# Designing a minibinder for a STAS domain-containing protein

The target is a STAS domain-containing protein from Actinomycetota: MPSPILIASTDIDRRLLVMTVDGPLVDPDHLEALRLVVPAVPAGHSLIVDVSGVSGFSHEAIAALRSVARDAVETGQTFVVVCSDLDRRTDLVLADLDTLVPVVAAVEQAIPFTSTAA

The starting binder has 91 residues: MLSFAARFLEAFIEEVAGAESKEEAAERYKRFVRDGAEALEEVGAKYTDDPATRGRIGQFALRGIKSILKEVSSEKFDRFVEKLRRRLRRQ

Modelled complex:
């Protein structure tokens, strides 16, 4: 199966839902699944979308990521984007995704942004 | 750091002014944002291994360089390039 893989996993100890994307993010069904992830986040969990496995971002992929970010902002859902490759992370920053949500290089770097005040 | 920042901005202006298309200018702009952020992240890596601190440094580096270069390359870009061309013609 040569299509991209969207894998959602939870980390109960850190209260994270991590959606990992591996492969090209161009399939409309995968972009739609991405757009629908915010309501799927368990209560009290933070959302991380890790796009480190995506080789490049189409206009449609960026629009989908921005749509998720807007939904998260509007509902108060903590959301962070992870992209390990600096070149591709720069593409996301130049698309102004970073004005909506943090964009970081690793899941471990996302942790400070997923904390809530005690 | 001021001398480095001035030379970085000067190199950026010269590279963008030399671009032959909007696409080429955009790629040169991306290269400068990426390279500037990489340099700042390398400085941070010498002083901390803490992922949270490295993440904050990385975000500040990309956002900061983007903000500076966006000011230079905004709708004022054409006016800035024209001012530069006039100065070069006078030399």

Every structure and every change in binding described here is a computed prediction, not a measurement.

## The acidic loop and the neighbouring helix

True or false: changing the binder's Lys70→Ile would give a mutant that outperforms the starting design in predicted binding.

Prediction: False, it would underperform. Lys70, on the binder's third helix, forms a salt bridge with Asp96 in a target loop. Isoleucine has no charge to offer, and the mutant finds no reliable placement on the target, which suggests that this ion pair helps position the binder. The starting design remains the current lead.

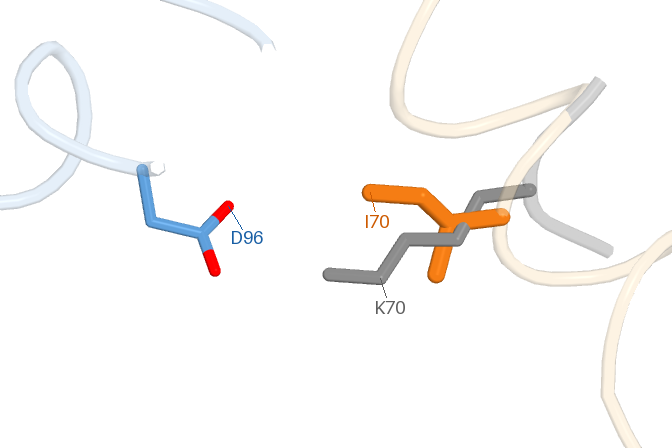
Lys70→Ile beside the target's Asp96, with the old side chain in gray, the new one in orange and target residues in blue. Each close-up shows one of several predicted models, with close polar atoms joined by dashes; the text counts only contacts that most of the models share.

Do Tyr29→Ala and Arg34→Leu together strengthen or weaken the modelled complex?

Prediction: They weaken it, and both are dropped. On the binder's second helix, Tyr29 rests against the target's Leu94, while Arg34 lies along the target's Leu86, Asp87 and Thr90 and pairs with the charge of Asp87. The mutant's position is uncertain. Losing either the aromatic ring or the salt bridge could be responsible.

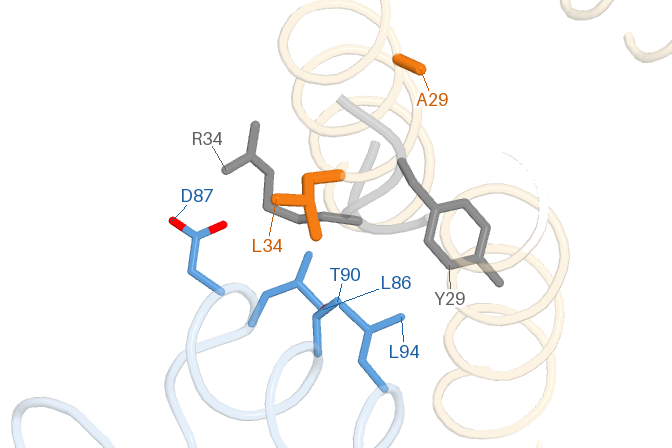
Tyr29→Ala and Arg34→Leu with the target's Leu86, Asp87, Thr90 and Leu94.

Does the Lys22→Glu mutant gain or lose predicted affinity?

Prediction: It gains affinity and becomes the current lead. Neither side chain at this second-helix position makes lasting contact with the target. Elsewhere, the binder's Arg63 now nestles against the target's Asp98, already its salt-bridge partner. The contacts do not show how the charge reversal helps.

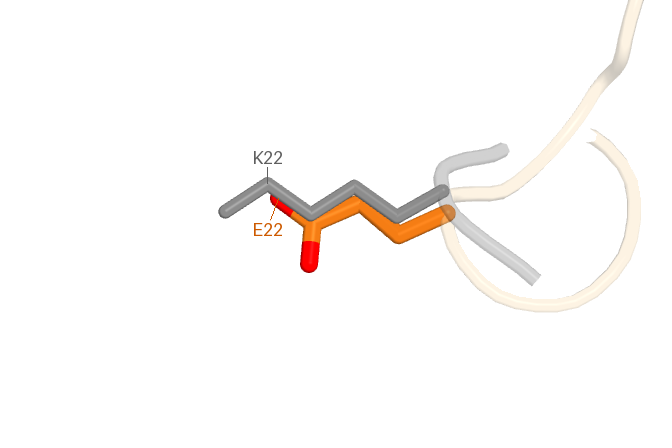
Lys22→Glu, with no target residue near enough to draw.

What happens to modelled binding with Arg34→Tyr and Lys66→Glu?

Prediction: It gets much weaker, so the current lead stands. Lys66, on the binder's third helix, touches the target's Val93 and Leu94, hydrogen-bonds to the Val93 backbone, and forms salt bridges with Asp96 and Asp98. Glutamate would probably repel those aspartates, while tyrosine at binder position 34 gives up the ion pair with the target's Asp87. No dependable complex emerges, and the two effects cannot be separated.

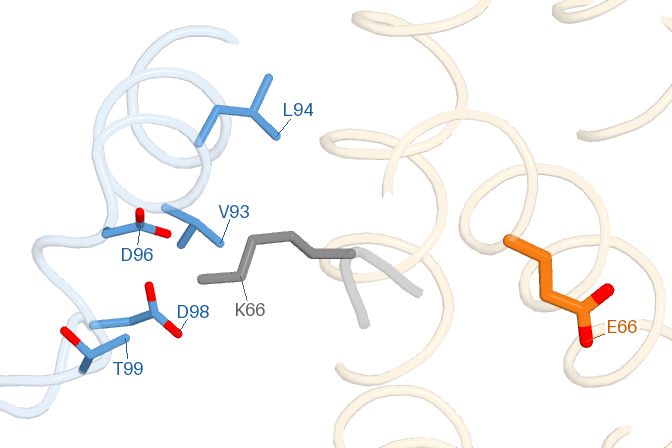
Lys66→Glu, laid onto the earlier design's pose, near the target's Val93, Leu94, Asp96 and Asp98.

True or false: the Lys30→Val mutant would bind the target better than the current lead in the model.

Prediction: False, it would do far worse, and the change is set aside. Lys30, on the binder's second helix, lies against the target's Asp87, Asp91 and Leu94 and forms salt bridges with both aspartates. Short, uncharged valine cannot make those bridges, and the mutant has no well-defined position. This version of the binder appears to depend on the lysine.

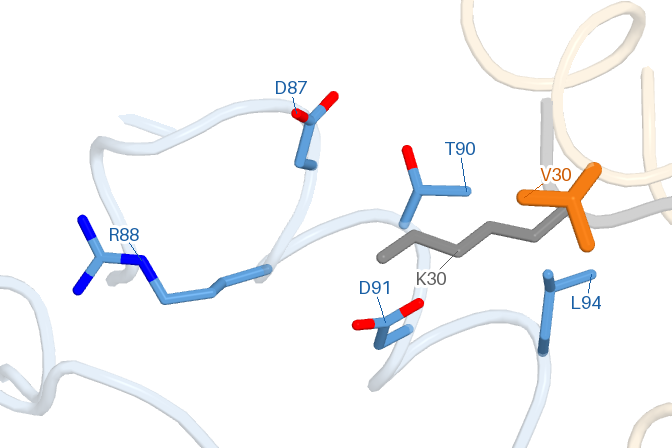
Lys30→Val near the target's Asp87, Thr90, Asp91 and Leu94.

Do Tyr29→Trp and Lys66→Leu strengthen or weaken the predicted complex?

Prediction: They weaken it greatly, and neither is kept. Tryptophan brings a larger ring to where the binder's Tyr29 meets the target's Leu94. Leucine keeps the hydrocarbon character of Lys66 but lacks the amino group that engages the target's Val93 backbone, Asp96 and Asp98. The mutant cannot be placed with confidence, so crowding and lost polar contacts both remain possible causes.

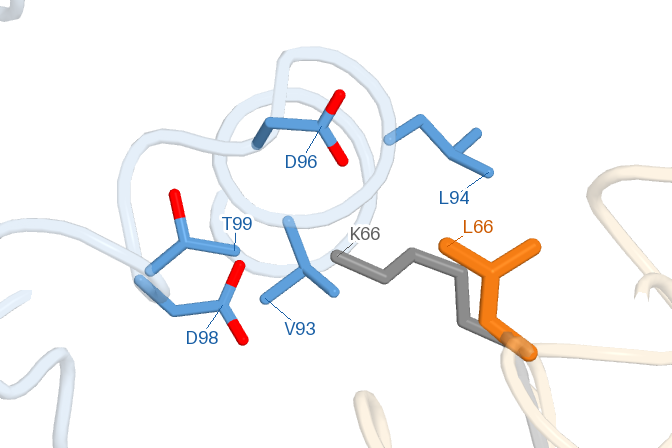
Lys66→Leu facing the target's Val93, Leu94, Asp96 and Asp98.

## The rim around Leu86, Pro112 and Phe113

With Glu38→Lys and Gln59→Val, is predicted affinity gained or lost?

Prediction: It is gained, and the current lead takes on both changes. Binder position 38, on the second helix, touches the target's Leu86 before and after. On the third helix, Gln59 lies against the target's Pro102, whereas valine meets Phe113. A nonpolar side chain suits that aromatic ring, and lysine may suit a surface rich in aspartates, but neither change is tested alone.

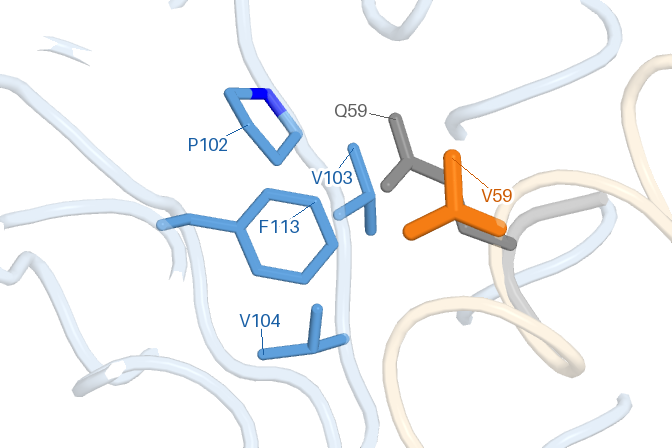
Gln59→Val beside the target's Pro102, Val103, Val104 and Phe113.

What does Ala52→Leu do to computed binding?

Prediction: Binding gets much weaker, and alanine stays. Both side chains contact the target's Pro112 from the binder's third helix, so the larger one gains no new partner. The contacts do not explain the drop, though a close approach to the proline may leave room only for something small.

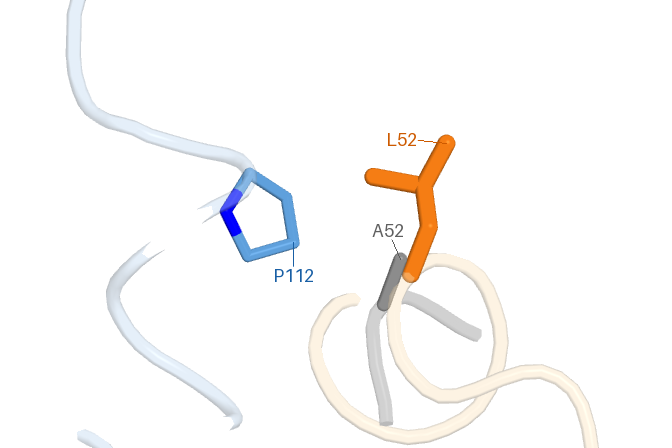
Ala52→Leu against the target's Pro112.

## The central face around Val93 and Leu94

True or false: a mutant carrying Leu40→Ile and Val81→Glu would beat the current lead in predicted binding.

Prediction: True, it would, and both changes carry forward. Binder position 40, on the second helix, has no persistent target contact in either form. Val81, on the fourth helix, has none either, but glutamate there comes near the like charge of the target's Asp96. The binder's Lys30 also stops pressing against the target's Asp91, although their salt bridge survives. Neither shift looks favorable, so the contacts leave this gain unexplained.

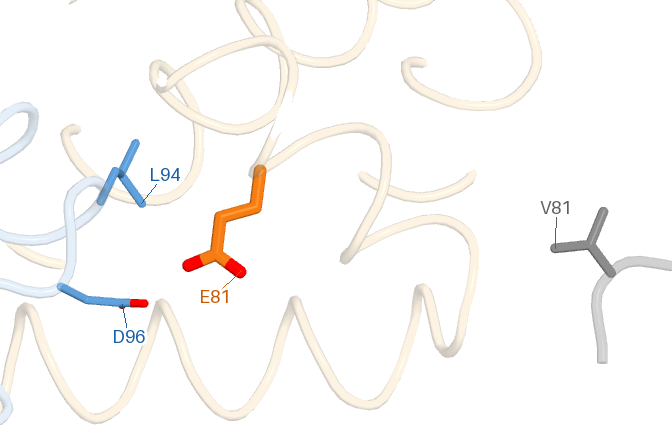
Val81→Glu near the target's Leu94 and Asp96, with the old binder laid onto the new pose.

Taken together, do Lys30→Leu, Arg34→Asn, Leu62→Asn and Glu81→Tyr strengthen or weaken the modelled complex?

Prediction: They weaken it severely, and all are discarded. Replacing the binder's Lys30 and Arg34 removes both charges that pair with the target's Asp87, along with the bridge to Asp91. Leu62, on the third helix, sits among the target's Leu86, Arg89, Thr90 and Val93, where polar asparagine is probably a poor substitute. Any relief from removing Glu81's charge near the target's Asp96 is not enough. The mutant has no trustworthy placement, and no single change can be blamed.

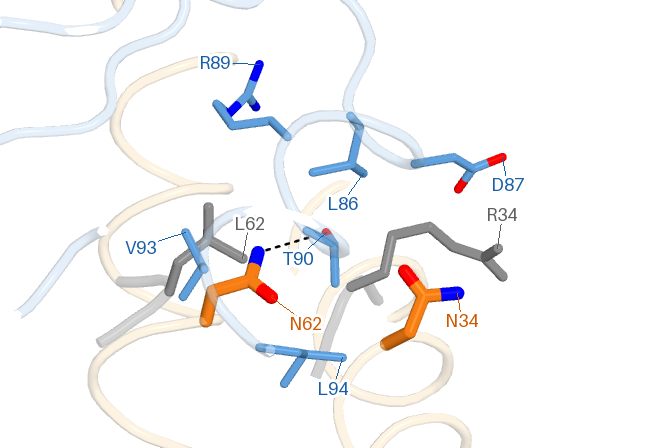
Arg34→Asn and Leu62→Asn with the target's Leu86, Asp87, Arg89, Thr90, Val93 and Leu94.

Does a mutant with Val59→Met, Leu62→Val, Lys66→Leu and Leu88→Ser gain or lose predicted affinity?

Prediction: It loses a great deal, so the current lead is unchanged. Methionine lengthens the side chain facing the target's Phe113, valine shortens the one reaching Val93, and leucine removes the charge that pairs with Asp96 and Asp98. The binder's Leu88, on the fourth helix, touches the target's Asp91 and shares a backbone hydrogen bond with His59; serine could keep that bond but offers less surface. The binding arrangement is unresolved. Every mutant lacking Lys66 fares badly, though each also carries other changes.

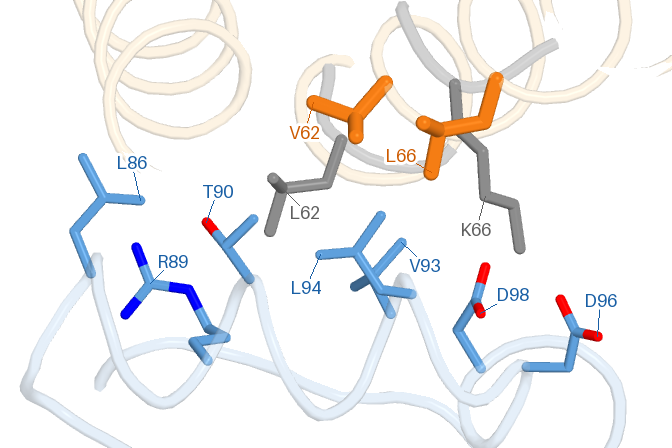
Leu62→Val and Lys66→Leu near the target's Leu86, Thr90, Val93, Leu94, Asp96 and Asp98.

What happens to predicted binding if Lys30→Val is made in the current lead as it now stands?

Prediction: It improves, and this mutant becomes the current lead. Valine gives up the salt bridges to the target's Asp87 and Asp91 but keeps the contact with Leu94. The binder's Arg34 shifts, leaving its close fit against the target's Leu86 and Asp87 to pair with Asp91, hydrogen-bond to the Asp87 backbone and touch Leu94. The binder's Val33 loses contact with the target's Thr90.

Arg34 thus seems to take over part of the lysine's job. The same change was very damaging before binder positions 38, 40, 59 and 81 were altered, so its effect depends on the surrounding sequence, though which of those changes matters is unknown.

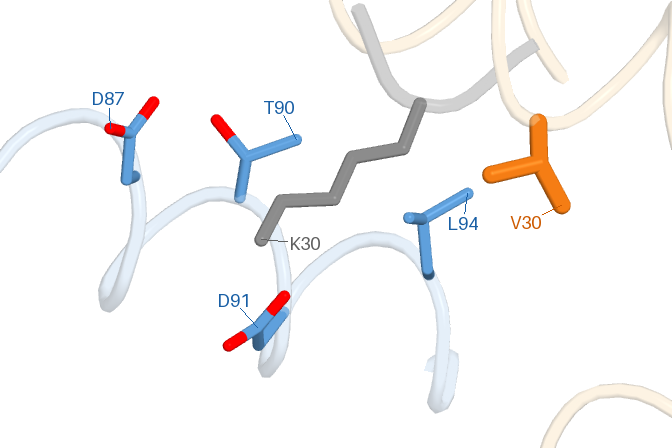
Lys30→Val with the target's Asp87, Thr90, Asp91 and Leu94.

## The flanks near Gln109, Pro112 and Thr90

True or false: the Arg54→Ala mutant would outdo the current lead in modelled binding.

Prediction: False, it would fall far behind, and arginine is retained. Arg54 reaches from the binder's third helix to the target's Gln109. Alanine is probably too short to do so, and the mutant settles into no clear position. The loss is large for so modest a contact, so arginine may also support the binder's own fold.

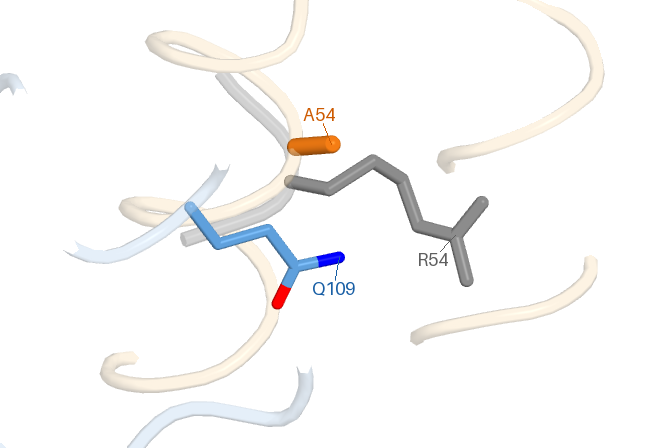
Arg54→Ala beside the target's Gln109.

Does Tyr47→Leu strengthen or weaken the predicted complex?

Prediction: It does neither to any real extent, and the current lead keeps its tyrosine. Neither residue at this second-helix position consistently touches the target, which fits the lack of effect.

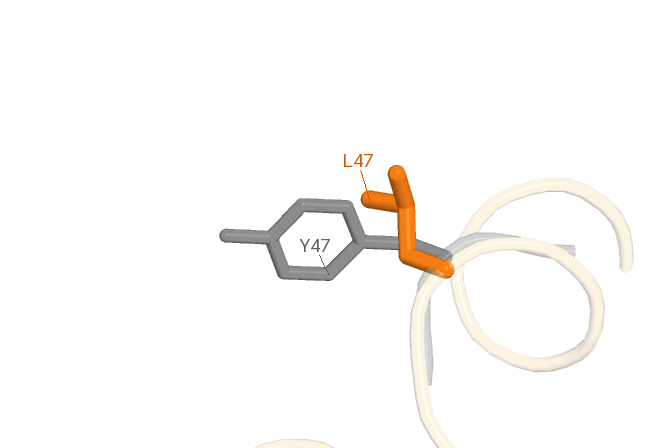
Tyr47→Leu, with no target residue within drawing range.

Is the Arg56→Tyr mutant expected to gain or lose affinity?

Prediction: It loses affinity and is not kept. Arg56, on the binder's third helix, rests on the target's Pro112, and tyrosine reaches Phe113 as well. The binder's Glu41 gains contact with the target's Leu86, but its Ala37 and Pro51 part from the target's Thr90 and Gln109, respectively. The rigid ring may nudge the binder out of register, or the positive charge may be missed.

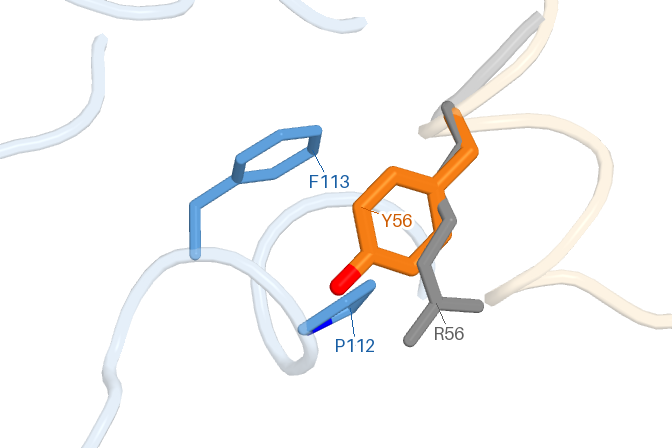
Arg56→Tyr against the target's Pro112 and Phe113.

What happens to computed binding if we go with Ala37→Ile?

Prediction: It gets much weaker, so alanine remains. Ala37, on the binder's second helix, touches the target's Thr90, and isoleucine adds Leu86 and Val93. However, the binder's Arg34 swings back to the target's Leu86 and Asp87, losing its backbone hydrogen bond, its Asp91 salt bridge and its Leu94 contact. The binder's Glu81 also approaches the target's Asp96 again. The extra bulk seems to disrupt more than it contributes.

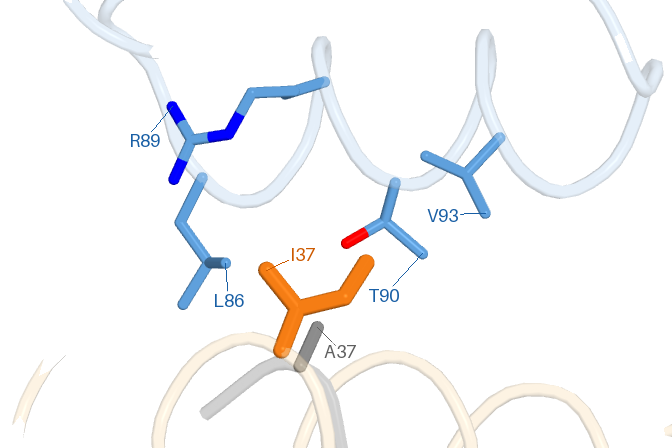
Ala37→Ile among the target's Leu86, Arg89, Thr90 and Val93.

True or false: combining Gly18→Ala, Ala19→Ser, Arg56→Lys and Lys83→Ala would surpass the current lead in predicted binding.

Prediction: True, it would, and all four changes are adopted. Binder positions 18 (first helix), 19 (the following loop) and 83 (fourth helix) make no regular target contact before or after. Lys56 keeps arginine's positive charge and its contact with the target's Pro112, while the binder's Ala37 loses touch with the target's Thr90. Alanine in place of glycine may steady the first helix, but the contacts do not account for the gain, and no change can be credited alone.

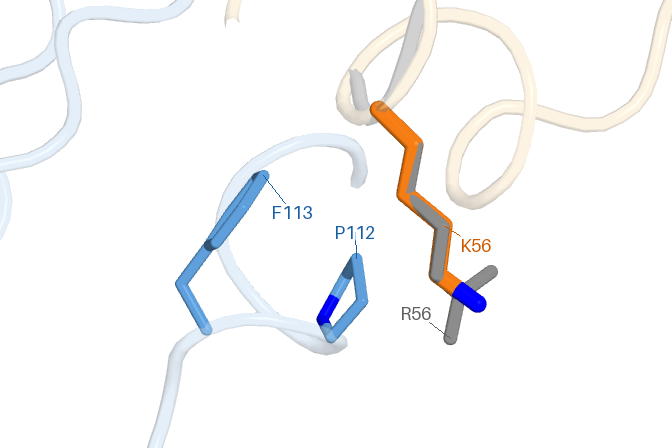
Arg56→Lys beside the target's Pro112 and Phe113.

## What the target asks of a binder

That mutant is the best design overall, with a confidently modelled interface and predicted binding far better than at the start: MLSFAARFLEAFIEEVAASESEEEAAERYVRFVRDGAKAIEEVGAKYTDDPATRGKIGVFALRGIKSILKEVSSEKFDRFEEALRRRLRRQ

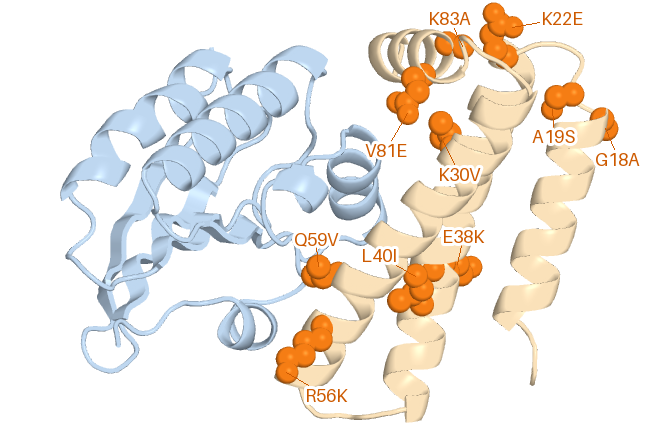
The whole final complex, with the target in pale blue, the binder in pale orange and side chains that differ from the start as orange spheres.

The predictions favor a nonpolar center, with the binder's Tyr29, Val30, Val33 and Leu88 around the target's Leu94 and its Leu62 against Val93. Beside this, they favor long, positive side chains: the binder's Arg34 for the target's Asp91, Lys66 for Asp96 and Asp98, Lys70 for Asp96, and Arg63 for Asp98. Only Lys70 among these is tested alone. The binder's Glu41 supplies the opposite charge for the target's Arg89.

At the rim, the favored design sets Val59 and Phe60 against the target's Phe113, Lys56 against Pro112 and Arg54 against Gln109, with small alanines at binder positions 37 and 52.

The predictions argue against bulky replacements for those alanines, tyrosine at binder position 56, shortening Arg54, and removing the positive charges that face the acidic loop. Touching more target residues does not by itself improve modelled binding, and valine at position 30 is favored only in a setting where Arg34 can take over the target's Asp91.